Side-chain swaps in a nanobody against a Pedobacter RidA family protein

The site on this target, a RidA family protein from Pedobacter, posed a problem of mixed chemistry. A helix and its neighboring loops and strand set isoleucines and phenylalanines among lysines, glutamates and small hydroxyl side chains, so a binder had to cover greasy surface without stranding polar groups. All structures and binding outcomes here came from prediction, and none was measured.

Target sequence: MKKISITAIAILFSIASYAQNLNDKPFSAFREAGGLIFLSGQVGVPAPSFDQEVNQVFEKINTILISAGSSMDKIITVTVYLKDFGQYAKFNTLYKNYFKPPFPSRTCIGIAHLPQKASVEITVTARK

Starting nanobody (VHH): EVQLVESGGGLVQAGGSLRLSCVASGIDINESIIAWYRQPPGNERDWVATIYSDKIRYADSVKGRFTVSRDNAKNTLYLQMNSLEPEDTATYYCWDVFEGIWGQGTLVTVSS

This is the structural model for those sequences.
């Protein structure tokens, strides 16, 4: 068993390095500071339709907020990145279903490209 | 290359117990947000429980009856289901929330 004792520190470094390679995204699902929760942007692909893509984005946001000890009704601000701005009116109709008034503040921006060929990406900041 | 595989479903009488497993590959479950969901026949998916780090949260409908645990050596998440009732009948899924990766599901049928 001298391999284990001699390389205990090296094994621990290797195990940590190996685990990080498996989960090697350079960003967190969320971070907390000052009583606020900041989410990474979420995409909802693959999805069979724009409607389902939007639903999957909000399903992810909701579940991440729950894991952080928050909820959808504690969202303060929303940033929306929308690839096809011809979908803006349809997006707003879908969007309303995920919130109760008063709505969060919002920025919605048209963009050229999103990761994974997504049509929409949304980030939120919420109270804890 | 993230993959989640559920197992342990089956037929059980009301009041019985069952333990589900979710074996993960391509991620470390200690560094992931993993949720259990269930889909009753003909209905939408319902949230059951979420684990992130050492924090576990449960839906009100399962609190006190269901317990989440994990085995880091096997990269496996468990859902222990006790005091099962017919309304717990569903296909149970584990979900890597941030990656958006679902398992294939395992069917639990609770007979009266």
């Amino acid at each position: 068993m001298k391999k284990i004792s001699i390389t205990a520190i090296a094994i621990l470094f290797s195990i940590a390095s190996y685990a990080q390679n498996l989960n090697d995204k350079p960003f967190s699902a969320f971070r907390e500071a000052g009583g606020l929760i900041f989410l990474s942007g979420q995409v909802g692909v693959p999805a069979p339709s724009f409607d389902q893509e939007v639903n999957q984005v909000f399903e992810k946001i909701n579940t991440i907020l729950i894991s952080a000890g928050s909820s959808m009704d504690k969202i303060i601000t929303v940033t929306v990145y929308l690839k096809d701005f011809g979908q803006y009116a349809k997006f707003n109709t879908l969007y309303k279903n995920y919130f109760k008034p008063p709505f969060p503040s919002r920025t919605c921006i048209g963009i050229a490209h999103l990761p994974q060929k997504a049509s929409v990406e949304i980030t939120v900041t919420a109270r804890k | 290359e993230v993959q989640l595989v559920e197992s342990g479903g089956g037929l059980v009488q009301a009041g019985g117990s069952l333990r589900l497993s979710c074996v993960a590959s391509g991620i470390d479950i200690n560094e992931s947000i993993i949720a259990w969901y269930r889909q009753p026949p003909g209905n939408e998916r319902d949230w059951v429980a979420t684990i992130y780090s050492d924090k576990i949260r449960y839906a009100d409908s399962v609190k006190g009856r269901f317990t989440v645990s994990r085995d880091n050596a096997k990269n496996t998440l468990y859902l222990q289901m006790n005091s099962l009732e017919p309304e717990d009948t569903a296909t149970y899924y584990c979900w890597d929330v941030f990656e958006g990766i679902w398992g294939q599901g395992t069917l639990v049928t609770v007979s009266s």

Numbering ran sequentially along each chain, not by an antibody scheme. Each variant was built on and compared with the best design so far, called the template.

1. Against the target, the Ile33→Leu form was predicted to perform far better than the starting template. In CDR1, Ile33 had rested on Ile64 of the target helix, and leucine kept that contact while also reaching Ser67. Nearby, binder Tyr52 gained packing and a backbone hydrogen bond with target Ala29, and binder Lys55 settled against target Phe30. Leucine branches farther from the backbone than its isomer, a shape that may have let CDR2 seat more closely. This variant became the template.

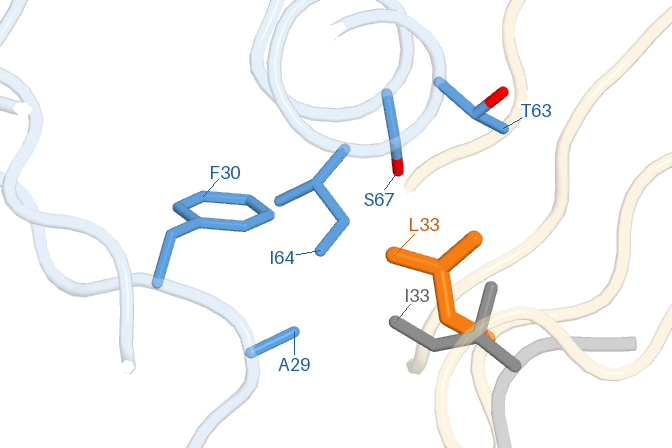
Ile33→Leu, with the old side chain in gray, the new one in orange, and target Ala29, Phe30, Thr63, Ile64 and Ser67 in blue. Throughout, dashed lines are the polar contacts of just the one model drawn; the text follows the consensus of the predictions, so the two can differ.

2. With Thr50→His and Val97→Asp, the binder likely ranked far below the template. Thr50 in CDR2 had touched target Ser67, while Val97 in CDR3 had lain against target Lys60, Thr63 and Ile64. The variant gave no reliable pose. Burying a carboxylate on that helix face was plausibly costly, but the bulkier histidine could also have contributed.

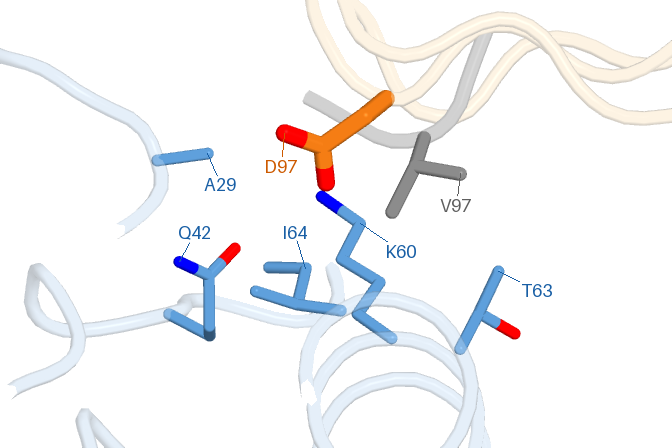
Val97→Asp, laid onto the earlier design's pose, with target Lys60, Thr63 and Ile64.

3. The computed verdict on Arg57→Tyr with Gly100→Gln was strongly detrimental. Arg57 in CDR2 had hydrogen-bonded to the backbone of target Ser67 and leaned on Ser67 and Gly69. The nanobody now docked differently, with Tyr57 on target Pro46, Ala47 and Pro48. Gln100, replacing a glycine that had grazed target Lys60, packed against that lysine and bonded to the target's Lys25 backbone. These new contacts evidently did not make up for the original arrangement.

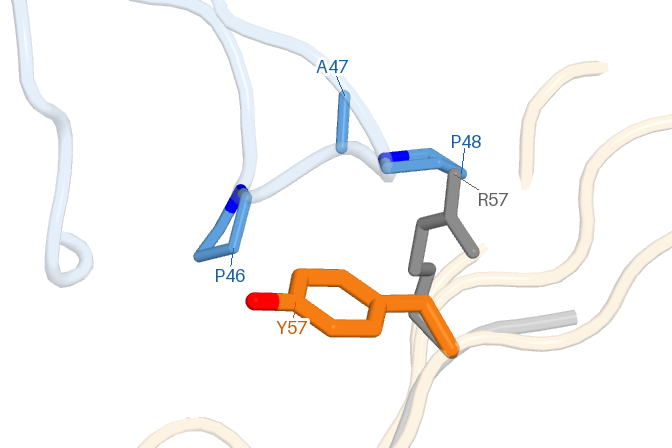
Arg57→Tyr, with the old binder laid onto the new pose, beside target Pro46, Ala47 and Pro48.

4. The form carrying Tyr52→Leu and Val97→Ala performed far worse than the template in the model. Leu52 lost the tyrosine's hold on target Ala29 and only brushed Phe30 and Ser67, while Ala97 kept target Thr63 but no longer reached Lys60 or Ile64. Binder Thr50, Lys55 and Phe98 also shed contacts. Both swaps removed bulk, so thinner packing was the likely cause, though their shares could not be separated.

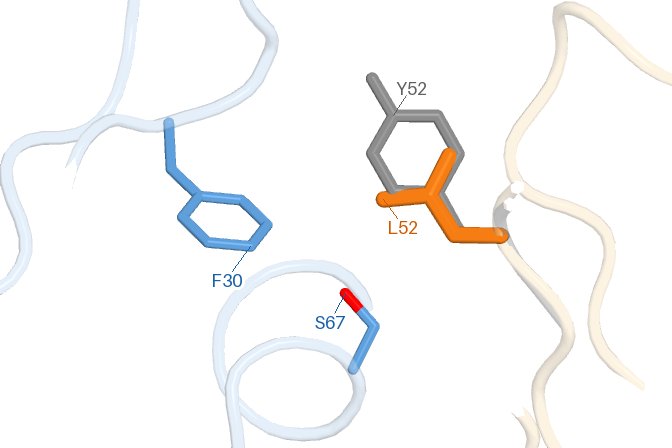
Tyr52→Leu, with the old binder laid onto the new pose, beside target Phe30 and Ser67.

5. With Arg57→Leu and Val97→Gln, the design was expected to rank far below the template as a binder. No dependable pose emerged, leaving only chemical inference. Leucine could not offer arginine's side-chain hydrogen bonding near target Ser67, and glutamine brought a longer, polar group to the spot where valine had met target Ile64.

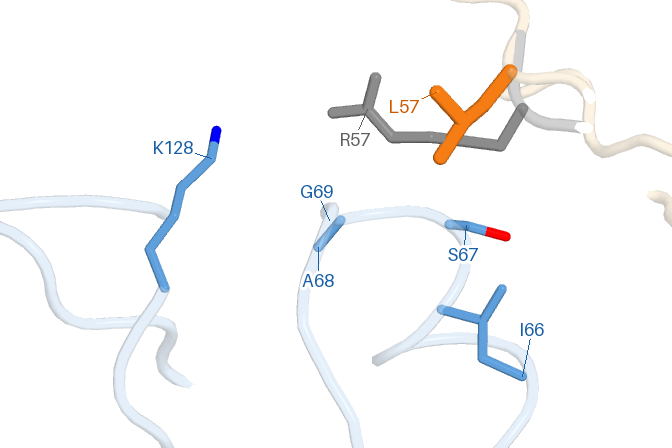
Arg57→Leu with target Ile66, Ser67, Gly69 and Lys128.

6. The variant with Arg57→Ser and Glu99→Tyr drew a predicted verdict of detrimental. Ser57 kept a hydrogen bond to the target's Ser67 backbone but gave up Gly69. Tyr99 forfeited the glutamate's salt bridge to target Lys25 and merely skimmed Leu22, Val45, Pro46 and Lys60. New hydrogen bonds elsewhere, including binder Thr50 to target Ser67, apparently did not compensate.

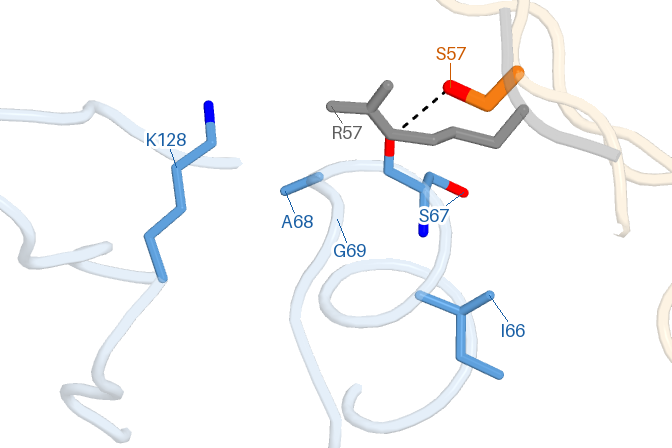
Arg57→Ser with target Ile66, Ser67, Gly69 and Lys128.

7. Against the target, the form with Arg57→Gly and Gly100→Ser was modelled as far worse than the template. Ser100 added hydrogen bonds to target Lys60 and the Val45 backbone, but Gly57 made no lasting contact, and binder Trp95 came off target Thr63. Removing the arginine also removed a like-charge approach to target Lys128, yet its lost contacts may have mattered more.

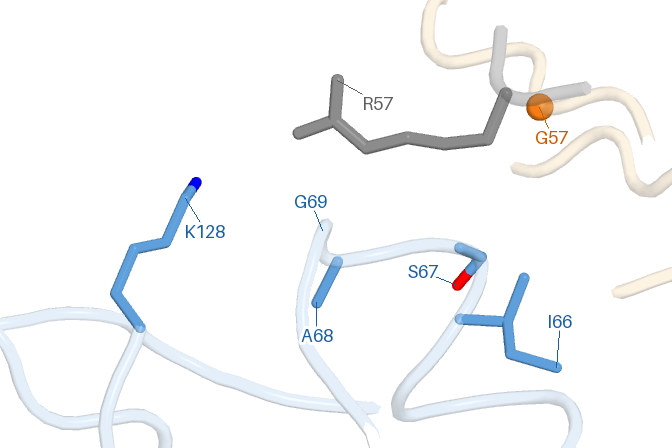
Arg57→Gly with target Ile66, Ser67, Gly69 and Lys128.

8. With Thr50→Asn alone, the binder likely ranked far below the template. Threonine had sat against target Ser67, whereas asparagine only grazed Thr63, Ile66 and Ser67. Despite some new packing elsewhere, binder Tyr52 lost target Ala29 and binder Lys55 lost target Phe30, the very contacts that had arrived with Leu33. A compact side chain at position 50 seemed to help seat the rest of CDR2.

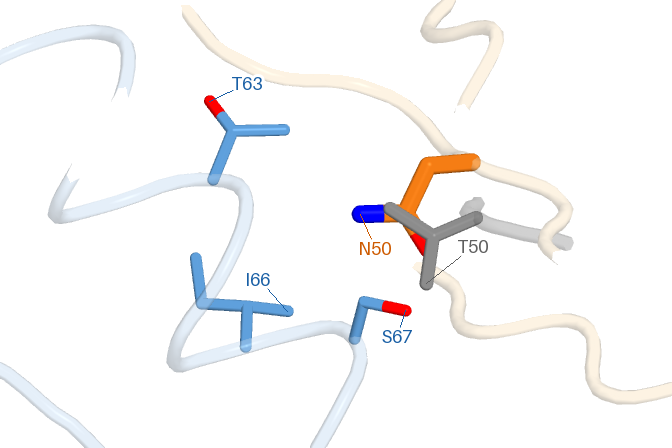
Thr50→Asn with target Thr63, Ile66 and Ser67.

9. For Ile27→His with Val97→Asn, the computed verdict was severely detrimental. Ile27 in CDR1 had made no steady contact, and the variant could not be placed on the target with confidence. Suspicion fell on the loss of Val97's helix packing, since variants with aspartate or glutamine there had behaved alike, although each carried a second swap.

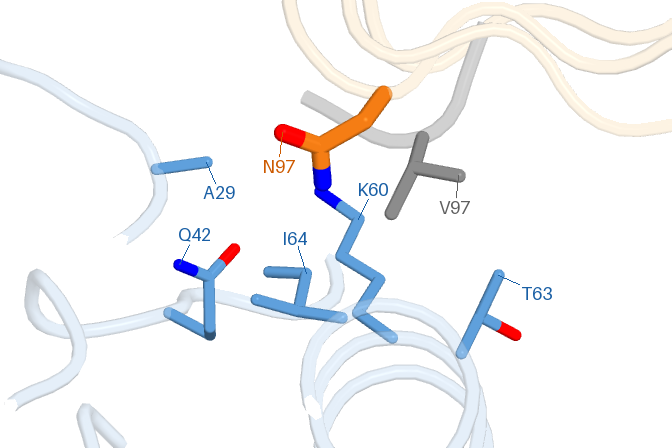
Val97→Asn, laid onto the earlier design's pose, with target Lys60, Thr63 and Ile64.

10. The form with Arg57→Tyr and Phe98→Ser was predicted to perform worse than the template. Phe98 had covered target Lys25, Phe27 and Ala29, while serine scarcely reached Lys25 and Lys60. Tyr57 touched target Ser67 without the arginine's hydrogen bond. The pose shifted, binder Leu33 lost its helix contacts, and the salt bridge from binder Arg45 to target Glu59 broke. Either swap could have started the slip.

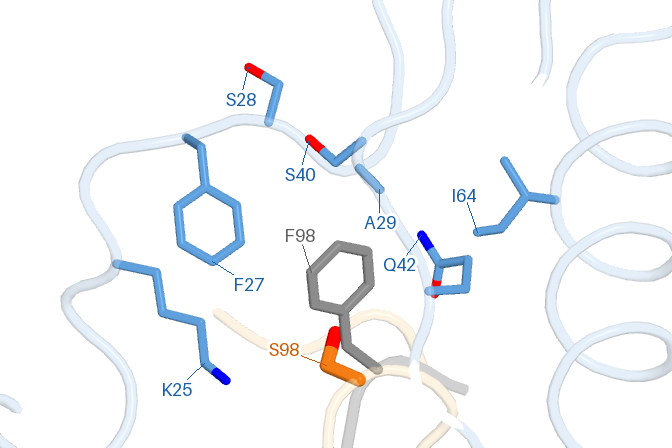
Phe98→Ser with target Lys25, Phe27, Ala29 and Gln42.

11. With Ile27→Thr, the binder likely ranked alongside the template. Neither side chain held a steady contact with the target, which probably explained the tolerance for a more polar residue. The swap was not carried forward.

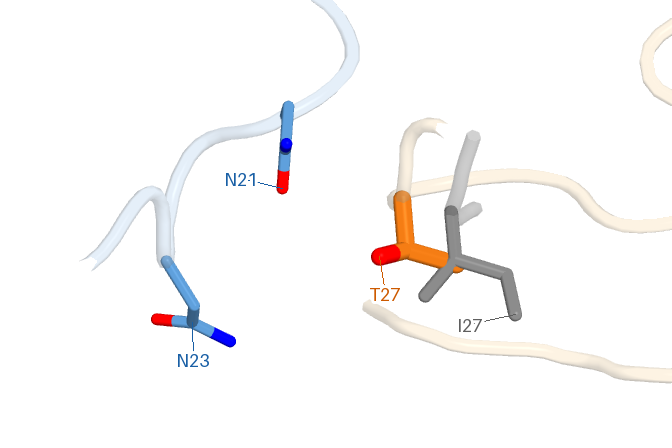
Ile27→Thr with target Asn21 and Asn23.

12. The predicted verdict on Thr50→Trp with Lys55→Val was strongly detrimental. Trp50 reached target Ile66 as well as Ser67, but Val55 gave up the lysine's packing on target Phe30 and its salt bridge to Glu32. The pose moved, separating binder Tyr52 from target Ala29 and binder Arg45 from target Glu59. Crowding by the indole and loss of the charge pair were both plausible causes.

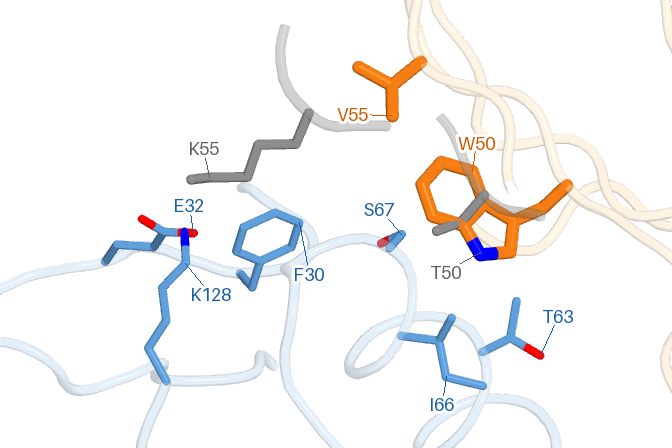
Thr50→Trp and Lys55→Val with target Phe30, Glu32, Ile66 and Ser67.

13. Against the target, the Asp28→Thr form was computed to perform on a par with the template. Asp28 in CDR1 had only brushed target Asn23, and threonine found no stable partner, so little appeared to be at stake. The template kept its aspartate.

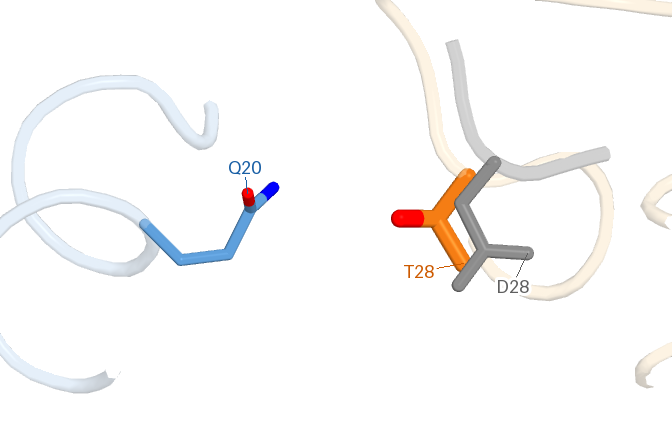
Asp28→Thr with target Gln20.

14. With Leu33→His, the binder likely fell far below the template. Histidine still lay on target Ile64 and even hydrogen-bonded to Ser67. However, binder Thr50 and Lys55 lost their packing on target Ser67 and Phe30, respectively, and binder Arg45 lost its salt bridge. Taken with the isoleucine result, this suggested that leucine's particular nonpolar shape supported the surrounding contacts.

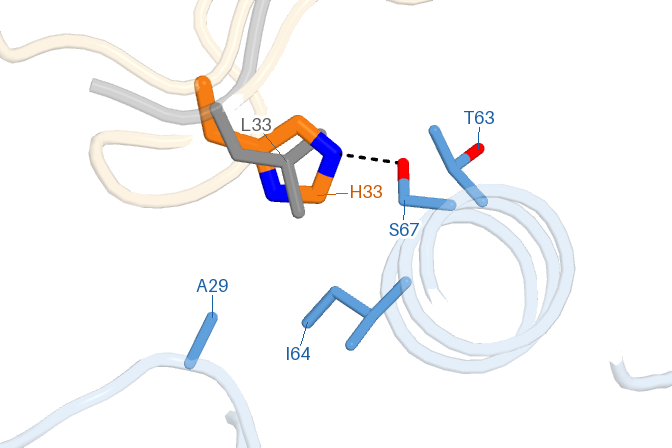
Leu33→His with target Ala29, Thr63, Ile64 and Ser67.

15. The Tyr52→Phe variant received a computed verdict of detrimental. The ring stayed on target Phe30 and met Ala19, but the packing and backbone hydrogen bond at Ala29 disappeared. The pose shifted, and binder Thr50, Lys55 and Arg57 each lost packing. Since only a hydroxyl had been removed, that group probably helped hold CDR2 in register.

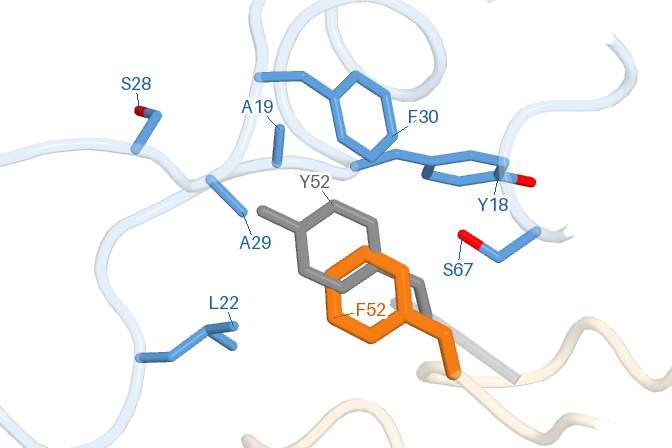
Tyr52→Phe with target Ala19, Ala29, Phe30 and Ser67.

16. Against the target, the form with Lys55→Arg and Glu99→Asp was predicted to perform better than the template. Both swaps conserved charge, and the salt bridges to target Glu32 and Lys25, respectively, survived. Arg55 also stayed on target Phe30 and added a hydrogen bond to the Ala68 backbone. The broader guanidinium group may have helped, but its effect was not separated from that of the shorter acid. Both swaps entered the template.

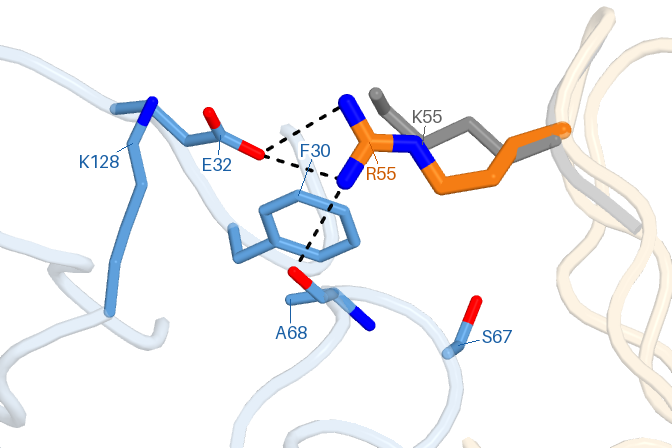
Lys55→Arg with target Phe30, Glu32, Ala68 and Lys128.

17. With Phe98→Val and Gly100→Asn, the binder likely ranked above the updated template. There, Phe98 had lain against target Lys25, Phe27 and Gln42. Valine covered target Lys25 and Ala29 and kept the main-chain hydrogen bond to Lys60. Where glycine had hardly touched the target, Asn100 packed against its Lys60 and bonded to its Val45 backbone. The pair seemed to add a polar anchor while retaining nonpolar cover, though neither swap was tested alone. Both were kept.

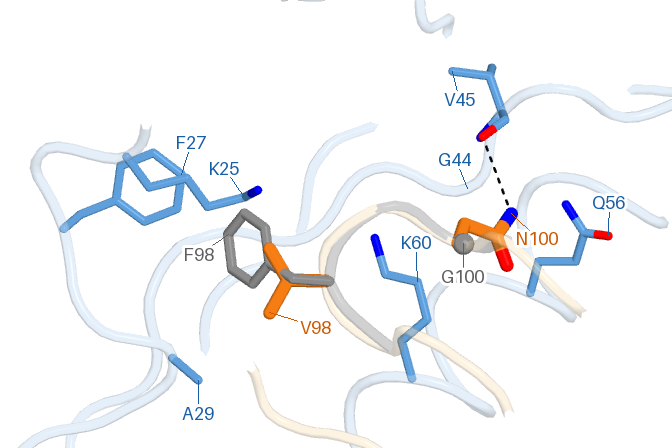
Phe98→Val and Gly100→Asn with target Lys25, Phe27, Ala29, Val45 and Lys60.

The best design overall carried Ile33→Leu, Lys55→Arg, Phe98→Val, Glu99→Asp and Gly100→Asn. It was predicted to bind far better than the start, and its interface was modelled with confidence.

Final sequence: EVQLVESGGGLVQAGGSLRLSCVASGIDINESLIAWYRQPPGNERDWVATIYSDRIRYADSVKGRFTVSRDNAKNTLYLQMNSLEPEDTATYYCWDVVDNIWGQGTLVTVSS

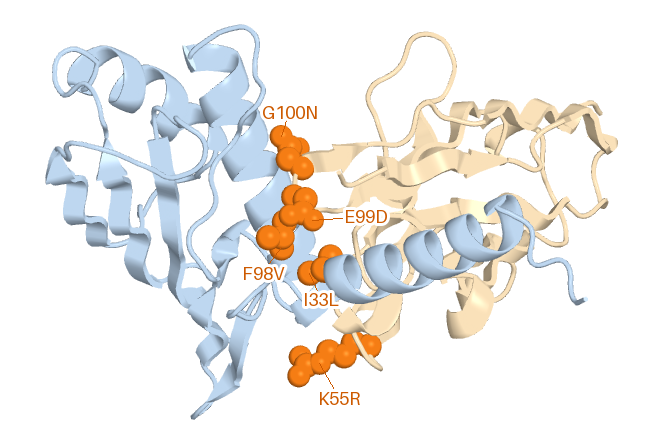
The whole final complex, with the target in pale blue, the binder in pale orange, and side chains that differ from the start as orange spheres.

The predictions favored modestly sized side chains against the target helix, with binder Leu33 and Val97 on target Ile64 and binder Thr50 on target Ser67. Single swaps supported leucine at 33, threonine at 50, and tyrosine at 52 for its bond to the target's Ala29 backbone. Binder Tyr37, Arg45, Trp47 and Trp95 also lined the helix but were never varied.

Around that core, on evidence from paired swaps, the predictions favored a binder with arginine at 55 facing target Phe30 and Glu32, even though target Lys128 lay close in the final model. They also favored arginine at 57 by the end of the helix, a nonpolar residue at 98, an acid at 99 for target Lys25, and asparagine at 100 for target Val45 and Lys60. Threonine at binder position 27 or 28 made little difference. The changes to avoid appeared to be polar or smaller residues at 97, larger ones at 50, histidine at 33, and loss of the Tyr52 hydroxyl, Arg57 or the salt bridges, even when the swap brought new contacts of its own.